# Shaping a minibinder to a transthyretin-like protein

The target is a transthyretin-like family protein from Rhabditida.

Target sequence: MIGKTFLLLTLTFIVGTAMPLGKAVGAKGKLLCKGKPEFEVSVKLWDDGGPELDDKLAETATDSEGRFQLEGHMFGSIMDPKITIDHDCDDSWPCQRRLTIYIPDSFVDKGRRPLFLYDAGVIELSGEFGGEKRDCIH

Starting binder sequence: QPPYPITAESFKKAPEEAEKYLEMAENPEKFLYPNAKGKKGKGKGKDYPKLSPQQIESLLKQYQEIKEAYEEYAKQQ

All structures and effects on binding described here are inferred by computation rather than observed in experiments.

## The binder's loops and their neighbouring helices

If Ala14 to Asn and Pro34 to Val are introduced into the starting binder, our first template, the predicted verdict is severe impairment. The binder docks differently: position 14 gives up the target's Leu115, and Val34 settles against the target's Ile101. With the whole binder displaced, neither mutation can be blamed alone. The template stays, as it does after any losing step.

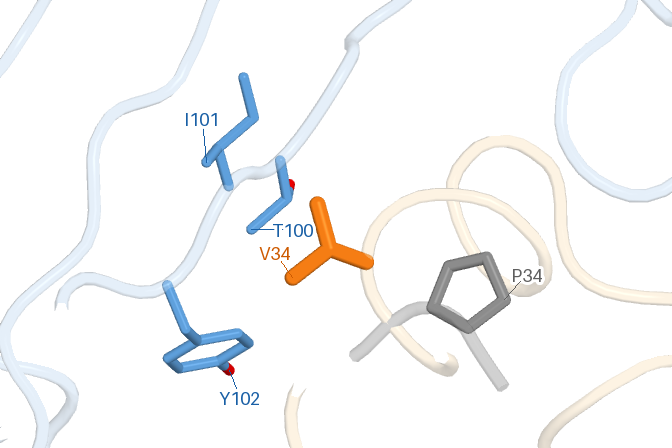
Pro34 to Val near target Ile101 and Tyr102, with the old binder overlaid on the new pose (old side chain gray, new orange, target residues blue). The close-ups each come from a single predicted structure, whose polar contacts are dashed; the discussion ignores those that don't recur across predictions.

The expectation is that Tyr4 to Asp with Gln62 to Lys greatly weakens binding. In the template, Tyr4 hydrogen-bonds to the target's Glu71 and Arg113, and Gln62 to the backbone of its Asp119. The variant cannot be placed reliably, so repulsion between Asp4 and Glu71 is only a possible cause.

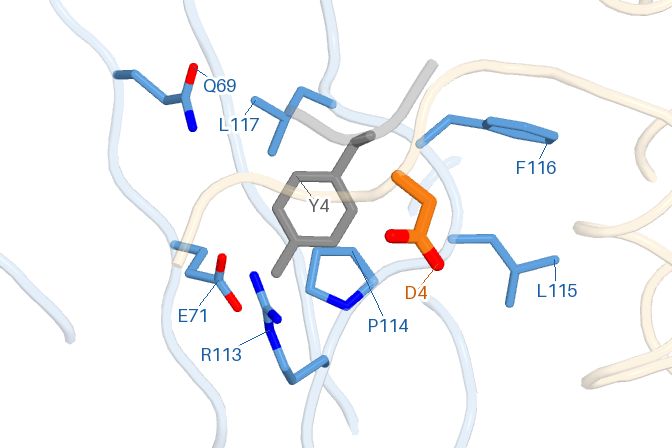
Tyr4 to Asp among target Glu71, Arg113, Pro114 and Leu117.

The binder is next changed by Ile6 to Met and Thr7 to Val, and predicted binding declines. Val7 takes over contact with the target's Phe116, which Ile6 touched and Met6 does not. Tyr4 also loses both hydrogen bonds, suggesting that the exchange disturbs the N-terminal loop.

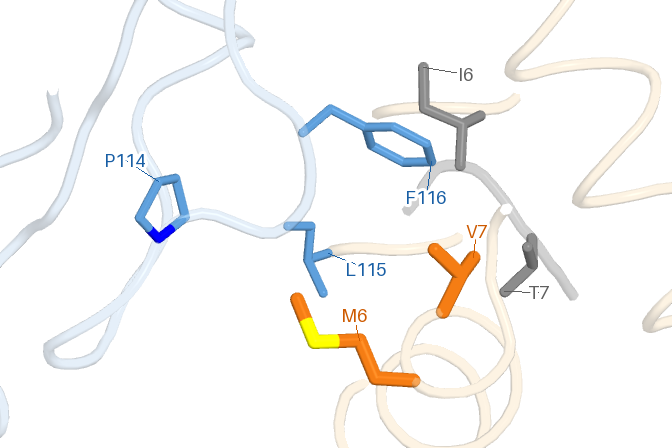
Ile6 to Met and Thr7 to Val near target Leu115 and Phe116, with the old binder overlaid.

The variant carrying Tyr4 to Trp and Tyr21 to Ile is modelled to associate less readily than the template. Trp4 preserves the packing of tyrosine but lacks its hydrogen bonds. In helix 2, Tyr21 spanned the target's Asp109, Leu115 and Phe116, hydrogen-bonding to the aspartate. Isoleucine, shorter and without a hydroxyl, reaches only Phe116.

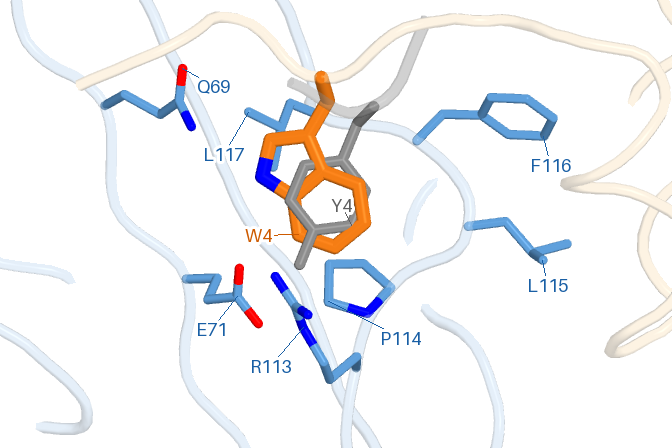
Tyr4 to Trp beside target Gln69, Glu71, Pro114 and Leu117.

With Pro5 to Trp, Gly41 to Leu, Leu59 to Tyr and Gln62 to His installed, the binder is predicted to be far inferior. Leu59 of helix 3 rested against the target's Pro104, Phe107 and Tyr118, whereas Tyr59 meets its Ala120 in a different binding arrangement. That hydrophobic patch may not accommodate the larger ring, although the other mutations could also drive the move.

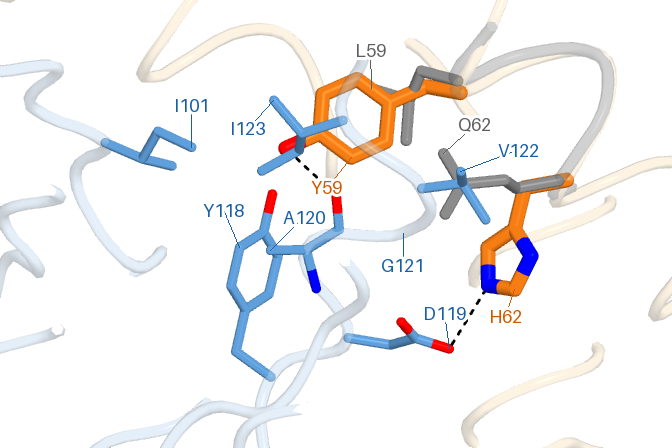
Gln62 to His and Leu59 to Tyr near target Asp119 and Ala120, with the old binder overlaid.

In terms of computed binding, Ala14 to Asn with Glu17 to Lys is an improvement, and this variant becomes the template. Glu17 held a negative charge close to the target's Asp109. Lys17 lies against both that aspartate and the target's Leu115, which Asn14 still touches and the binder's Phe11 now joins. Relief of charge repulsion is a likely explanation. Asn14, part of the unsuccessful first step, is evidently acceptable in this company.

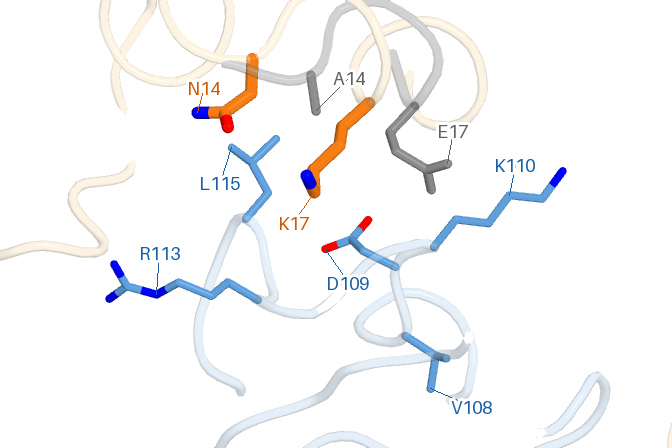
Glu17 to Lys and Ala14 to Asn beside target Asp109, Lys110 and Leu115.

## The long loop and the surface around target Asp80 and Tyr102

If Ile6 to Met, Phe31 to Trp, Lys46 to Val and Leu59 to Ile are introduced, the forecast is a large loss of binding. Valine cannot form the salt bridge that Lys46, in the binder's long loop, made with the target's Asp48. Ile59 keeps the target's Tyr118 but leaves its Pro104 and Phe107 as the binder shifts, so shape may matter here as much as hydrophobicity.

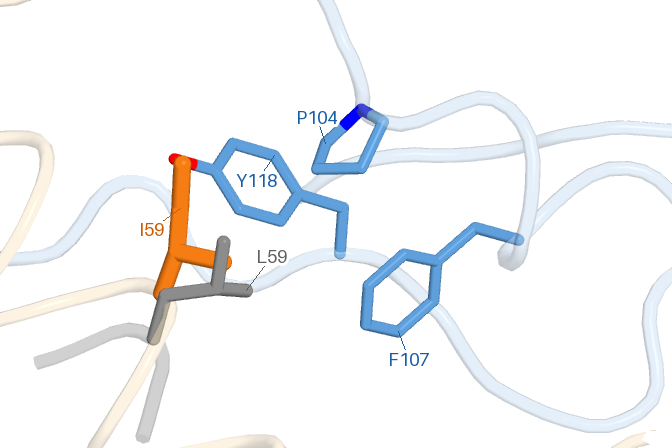
Leu59 to Ile beside target Pro104, Phe107 and Tyr118.

The prediction is that Pro34 to Val, Asn35 to Lys, Glu57 to Ala and Leu60 to Lys together strengthen binding, and all four enter the template. Val34 lies on the target's Tyr102 and forms a backbone-to-backbone hydrogen bond with its Asp105, perhaps using the amide hydrogen that proline lacks. Lys35 pairs with the target's Asp80, while positions 57 and 60 make no lasting contact. The gain comes even though the binder's Tyr4 loses its hydrogen bonds.

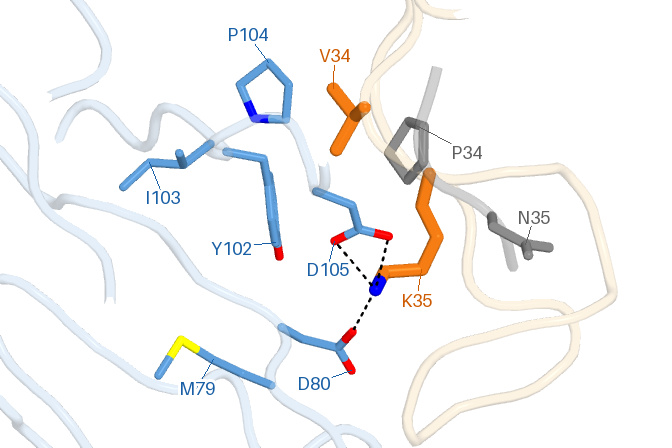
Pro34 to Val and Asn35 to Lys beside target Asp80, Tyr102 and Asp105.

This template is changed by Lys20 to Arg, Tyr33 to Pro, Lys42 to Met and Lys46 to Ile. What follows is a steep fall in predicted binding. The uncharged replacements at 42 and 46 remove salt bridges to the target's Asp47 and Asp48. The binder slips, and Arg20 fails to retain the bridge to the target's Asp109. These acidic sites appear to need positive partners.

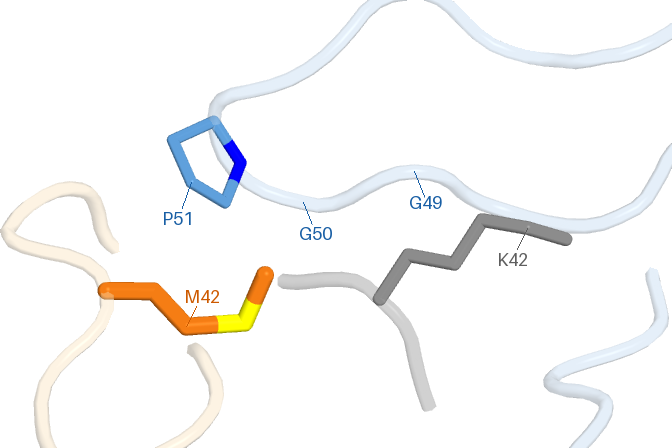
Lys42 to Met near target Gly49, Gly50 and Pro51, with the old binder overlaid.

A variant with Pro5 to Glu, Thr7 to Leu, Phe11 to Asn and Lys42 to Arg is expected to associate less readily. Arg42 maintains the salt bridge to the target's Asp47. The more conspicuous loss is in helix 1, where Phe11 covered the target's Leu115 and Phe116 and the small, polar asparagine holds neither.

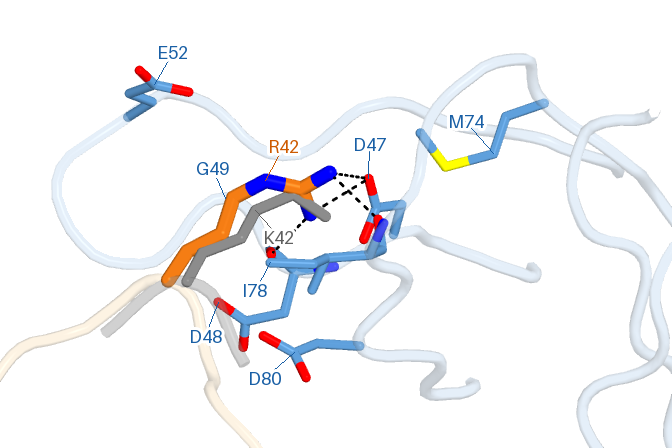
Lys42 to Arg among target Asp47, Asp48, Gly49 and Ile78.

With Gly41 to Ala and Ser58 to Ala installed, the binder is computed to be inferior. Both original residues only graze the target, so their contacts do not explain the result. Elsewhere, the binder's Gln1 loses a backbone hydrogen bond to the target's Arg113, and Ile66 parts from the target's Phe107, hinting at an indirect effect.

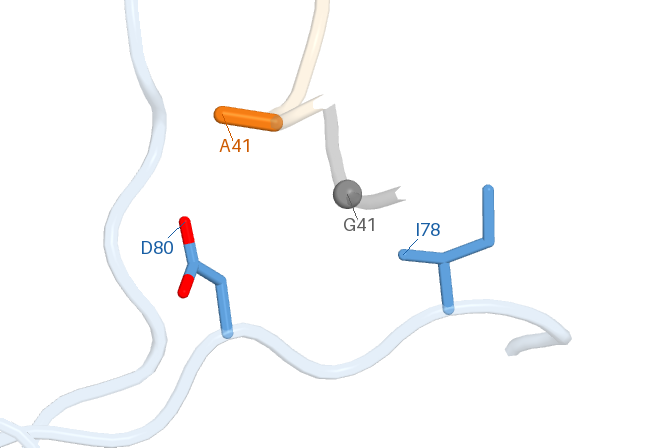
Gly41 to Ala near target Ile78 and Asp80.

For predicted binding, the combination of Pro2 to Lys, Phe11 to Ile, Gly41 to Leu and Lys42 to Arg is a setback. Leu41 reaches the target's Tyr102, and Arg42 bridges its Asp47 and Asp80. Yet Ile11, although hydrophobic, loses the target's Leu115 and Phe116, which suggests that the reach of the phenyl ring matters.

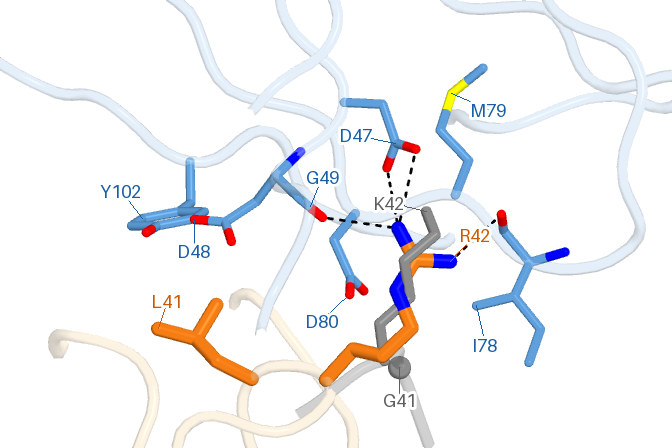
Lys42 to Arg and Gly41 to Leu beside target Asp47, Asp80 and Tyr102.

## Helix 3 and the patch around target Phe107

If Ile6 to Pro and Tyr63 to Leu are introduced, the modelled verdict is impairment. Tyr63 hydrogen-bonded to the target's Ser106 and leaned on its Phe107, and leucine does neither. Pro6 merely brushes the target's Phe116. Packing thins at two separate sites, and either could account for the decline.

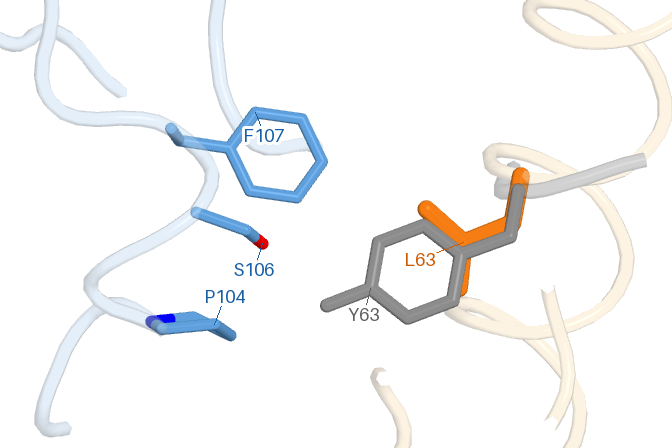
Tyr63 to Leu near target Pro104, Ser106 and Phe107.

The expectation for Gln1 to Ser, Thr7 to Met, Lys46 to His and Leu59 to Arg is much weaker binding. No dependable model of the complex emerges, leaving only the old contacts as a guide. Arg59 would bring charge into a hydrophobic patch, and a mostly neutral His46 would be a poor salt-bridge partner for the target's Asp48.

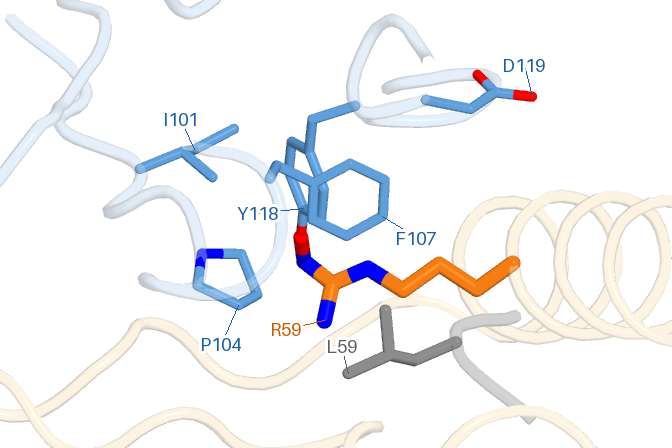
Leu59 to Arg near target Pro104, Phe107 and Tyr118.

The binder is changed by Asp47 to Gly and Ser58 to Ala, and computed binding suffers. Neither position grips the target before or after, but the binder's Lys42 loses its hold on the target's Gly49 and Ile78. Glycine may loosen the long loop, although Ala58, shared with an earlier losing step, is also a suspect.

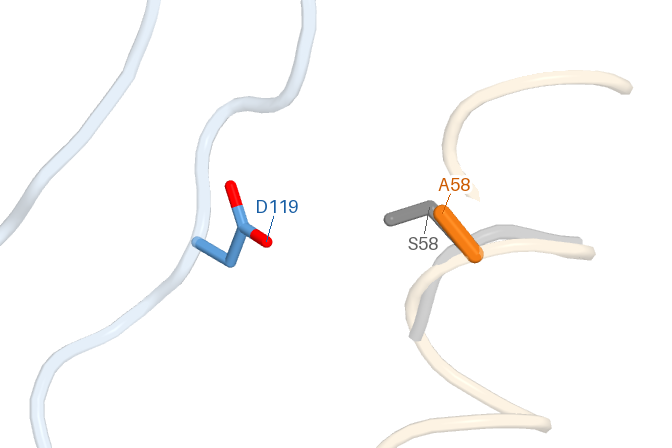
Ser58 to Ala near target Asp119.

## Helix 2 and the rim around target Asp109

The variant bearing Lys20 to Ile, Tyr21 to Gly, Pro49 to Tyr and Ile66 to Val is predicted to associate far less readily. Lys20 and Tyr21 held the target's Asp109 through a salt bridge and a hydrogen bond, which their replacements cannot supply. Val66 no longer meets the target's Phe107 and Phe116. The binder docks in another way, plausibly because several anchors vanish together.

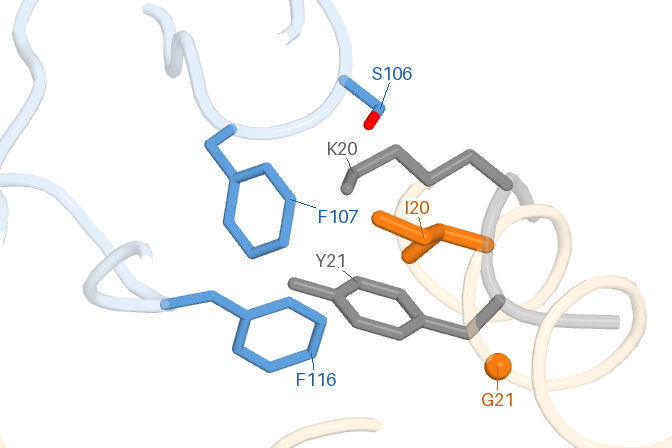
Lys20 to Ile and Tyr21 to Gly near target Ser106, Phe107 and Phe116, with the old binder overlaid.

With Lys17 to Tyr, Val34 to Leu, Lys35 to Asn and Ile66 to Met installed, the binder is expected to be inferior. Tyr17 and Met66 keep their packing partners, though position 17 loses its charge. The likelier cost lies in the long loop, where Leu34 disengages from the target's Tyr102 and Asp105, and Asn35 cannot form a salt bridge with its Asp80. The binder's Lys39 takes up that bridge, apparently without making good the loss.

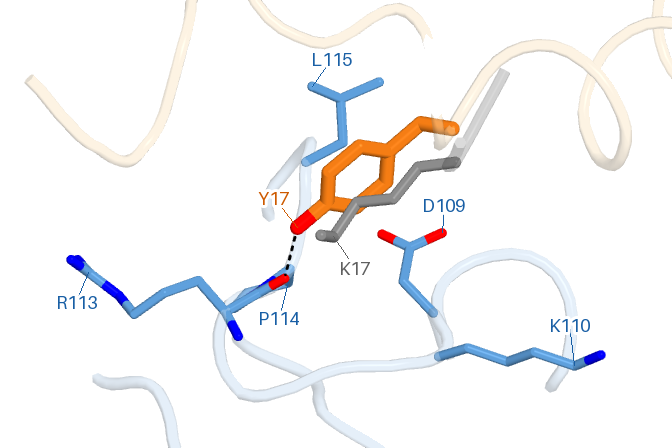
Lys17 to Tyr beside target Asp109, Arg113 and Leu115.

In terms of modelled binding, Pro3 to Ile, Phe11 to Leu, Lys20 to Arg and Tyr63 to Leu amount to a major setback. Here Arg20 retains the salt bridge and hydrogen bonds of lysine, so lost packing is the more probable cause. Ile3 leaves the target's Gln69 and Leu117, Leu11 keeps only the target's Phe116, and Leu63 again finds no stable partner.

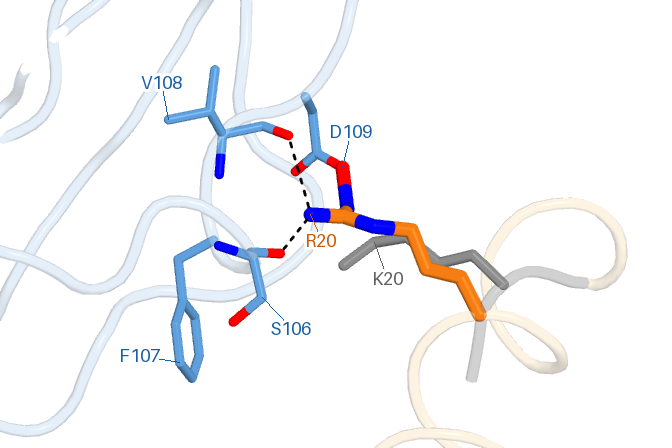
Lys20 to Arg beside target Ser106, Val108 and Asp109, with the old binder overlaid.

## The interface as a whole

The best design carries Ala14 to Asn, Glu17 to Lys, Pro34 to Val, Asn35 to Lys, Glu57 to Ala and Leu60 to Lys. It is predicted to bind far better than the starting binder, and its interface is modelled with confidence.

Final binder sequence: QPPYPITAESFKKNPEKAEKYLEMAENPEKFLYVKAKGKKGKGKGKDYPKLSPQQIASLKKQYQEIKEAYEEYAKQQ

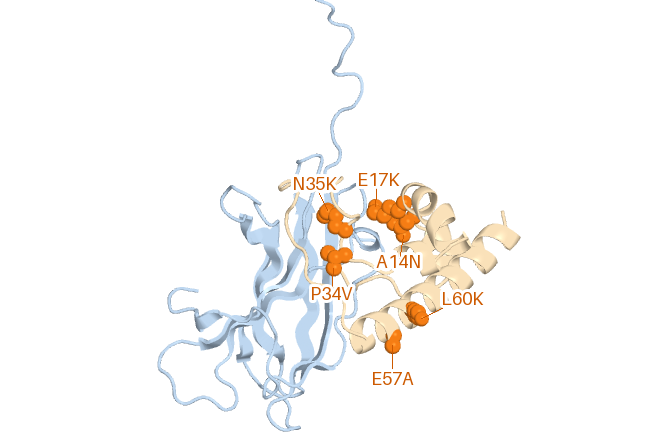
The final complex, with the target pale blue, the binder pale orange and the side chains that differ from the start as orange spheres.

Because no mutation is tested alone, preferences at single positions remain inferences. The predictions favor positive side chains facing the target's aspartates: binder Lys17 and Lys20 at Asp109, Lys35 at Asp80, Lys42 at Asp47 and Lys46 at Asp48.

They also favor well-fitted aliphatic and aromatic side chains on the target's hydrophobic patches. Binder Ile6, Phe11 and Tyr21 together cover target Leu115 and Phe116, while binder Leu59, Tyr63 and Ile66 surround target Phe107, with both tyrosines adding hydrogen bonds. At binder position 34, valine combines packing with a backbone hydrogen bond in the final setting.

The predictions argue against placing an acid beside target Asp109, neutralizing the interface lysines, shrinking the aromatic residues at binder positions 11, 21 and 63, or altering the shape or charge of binder Leu59.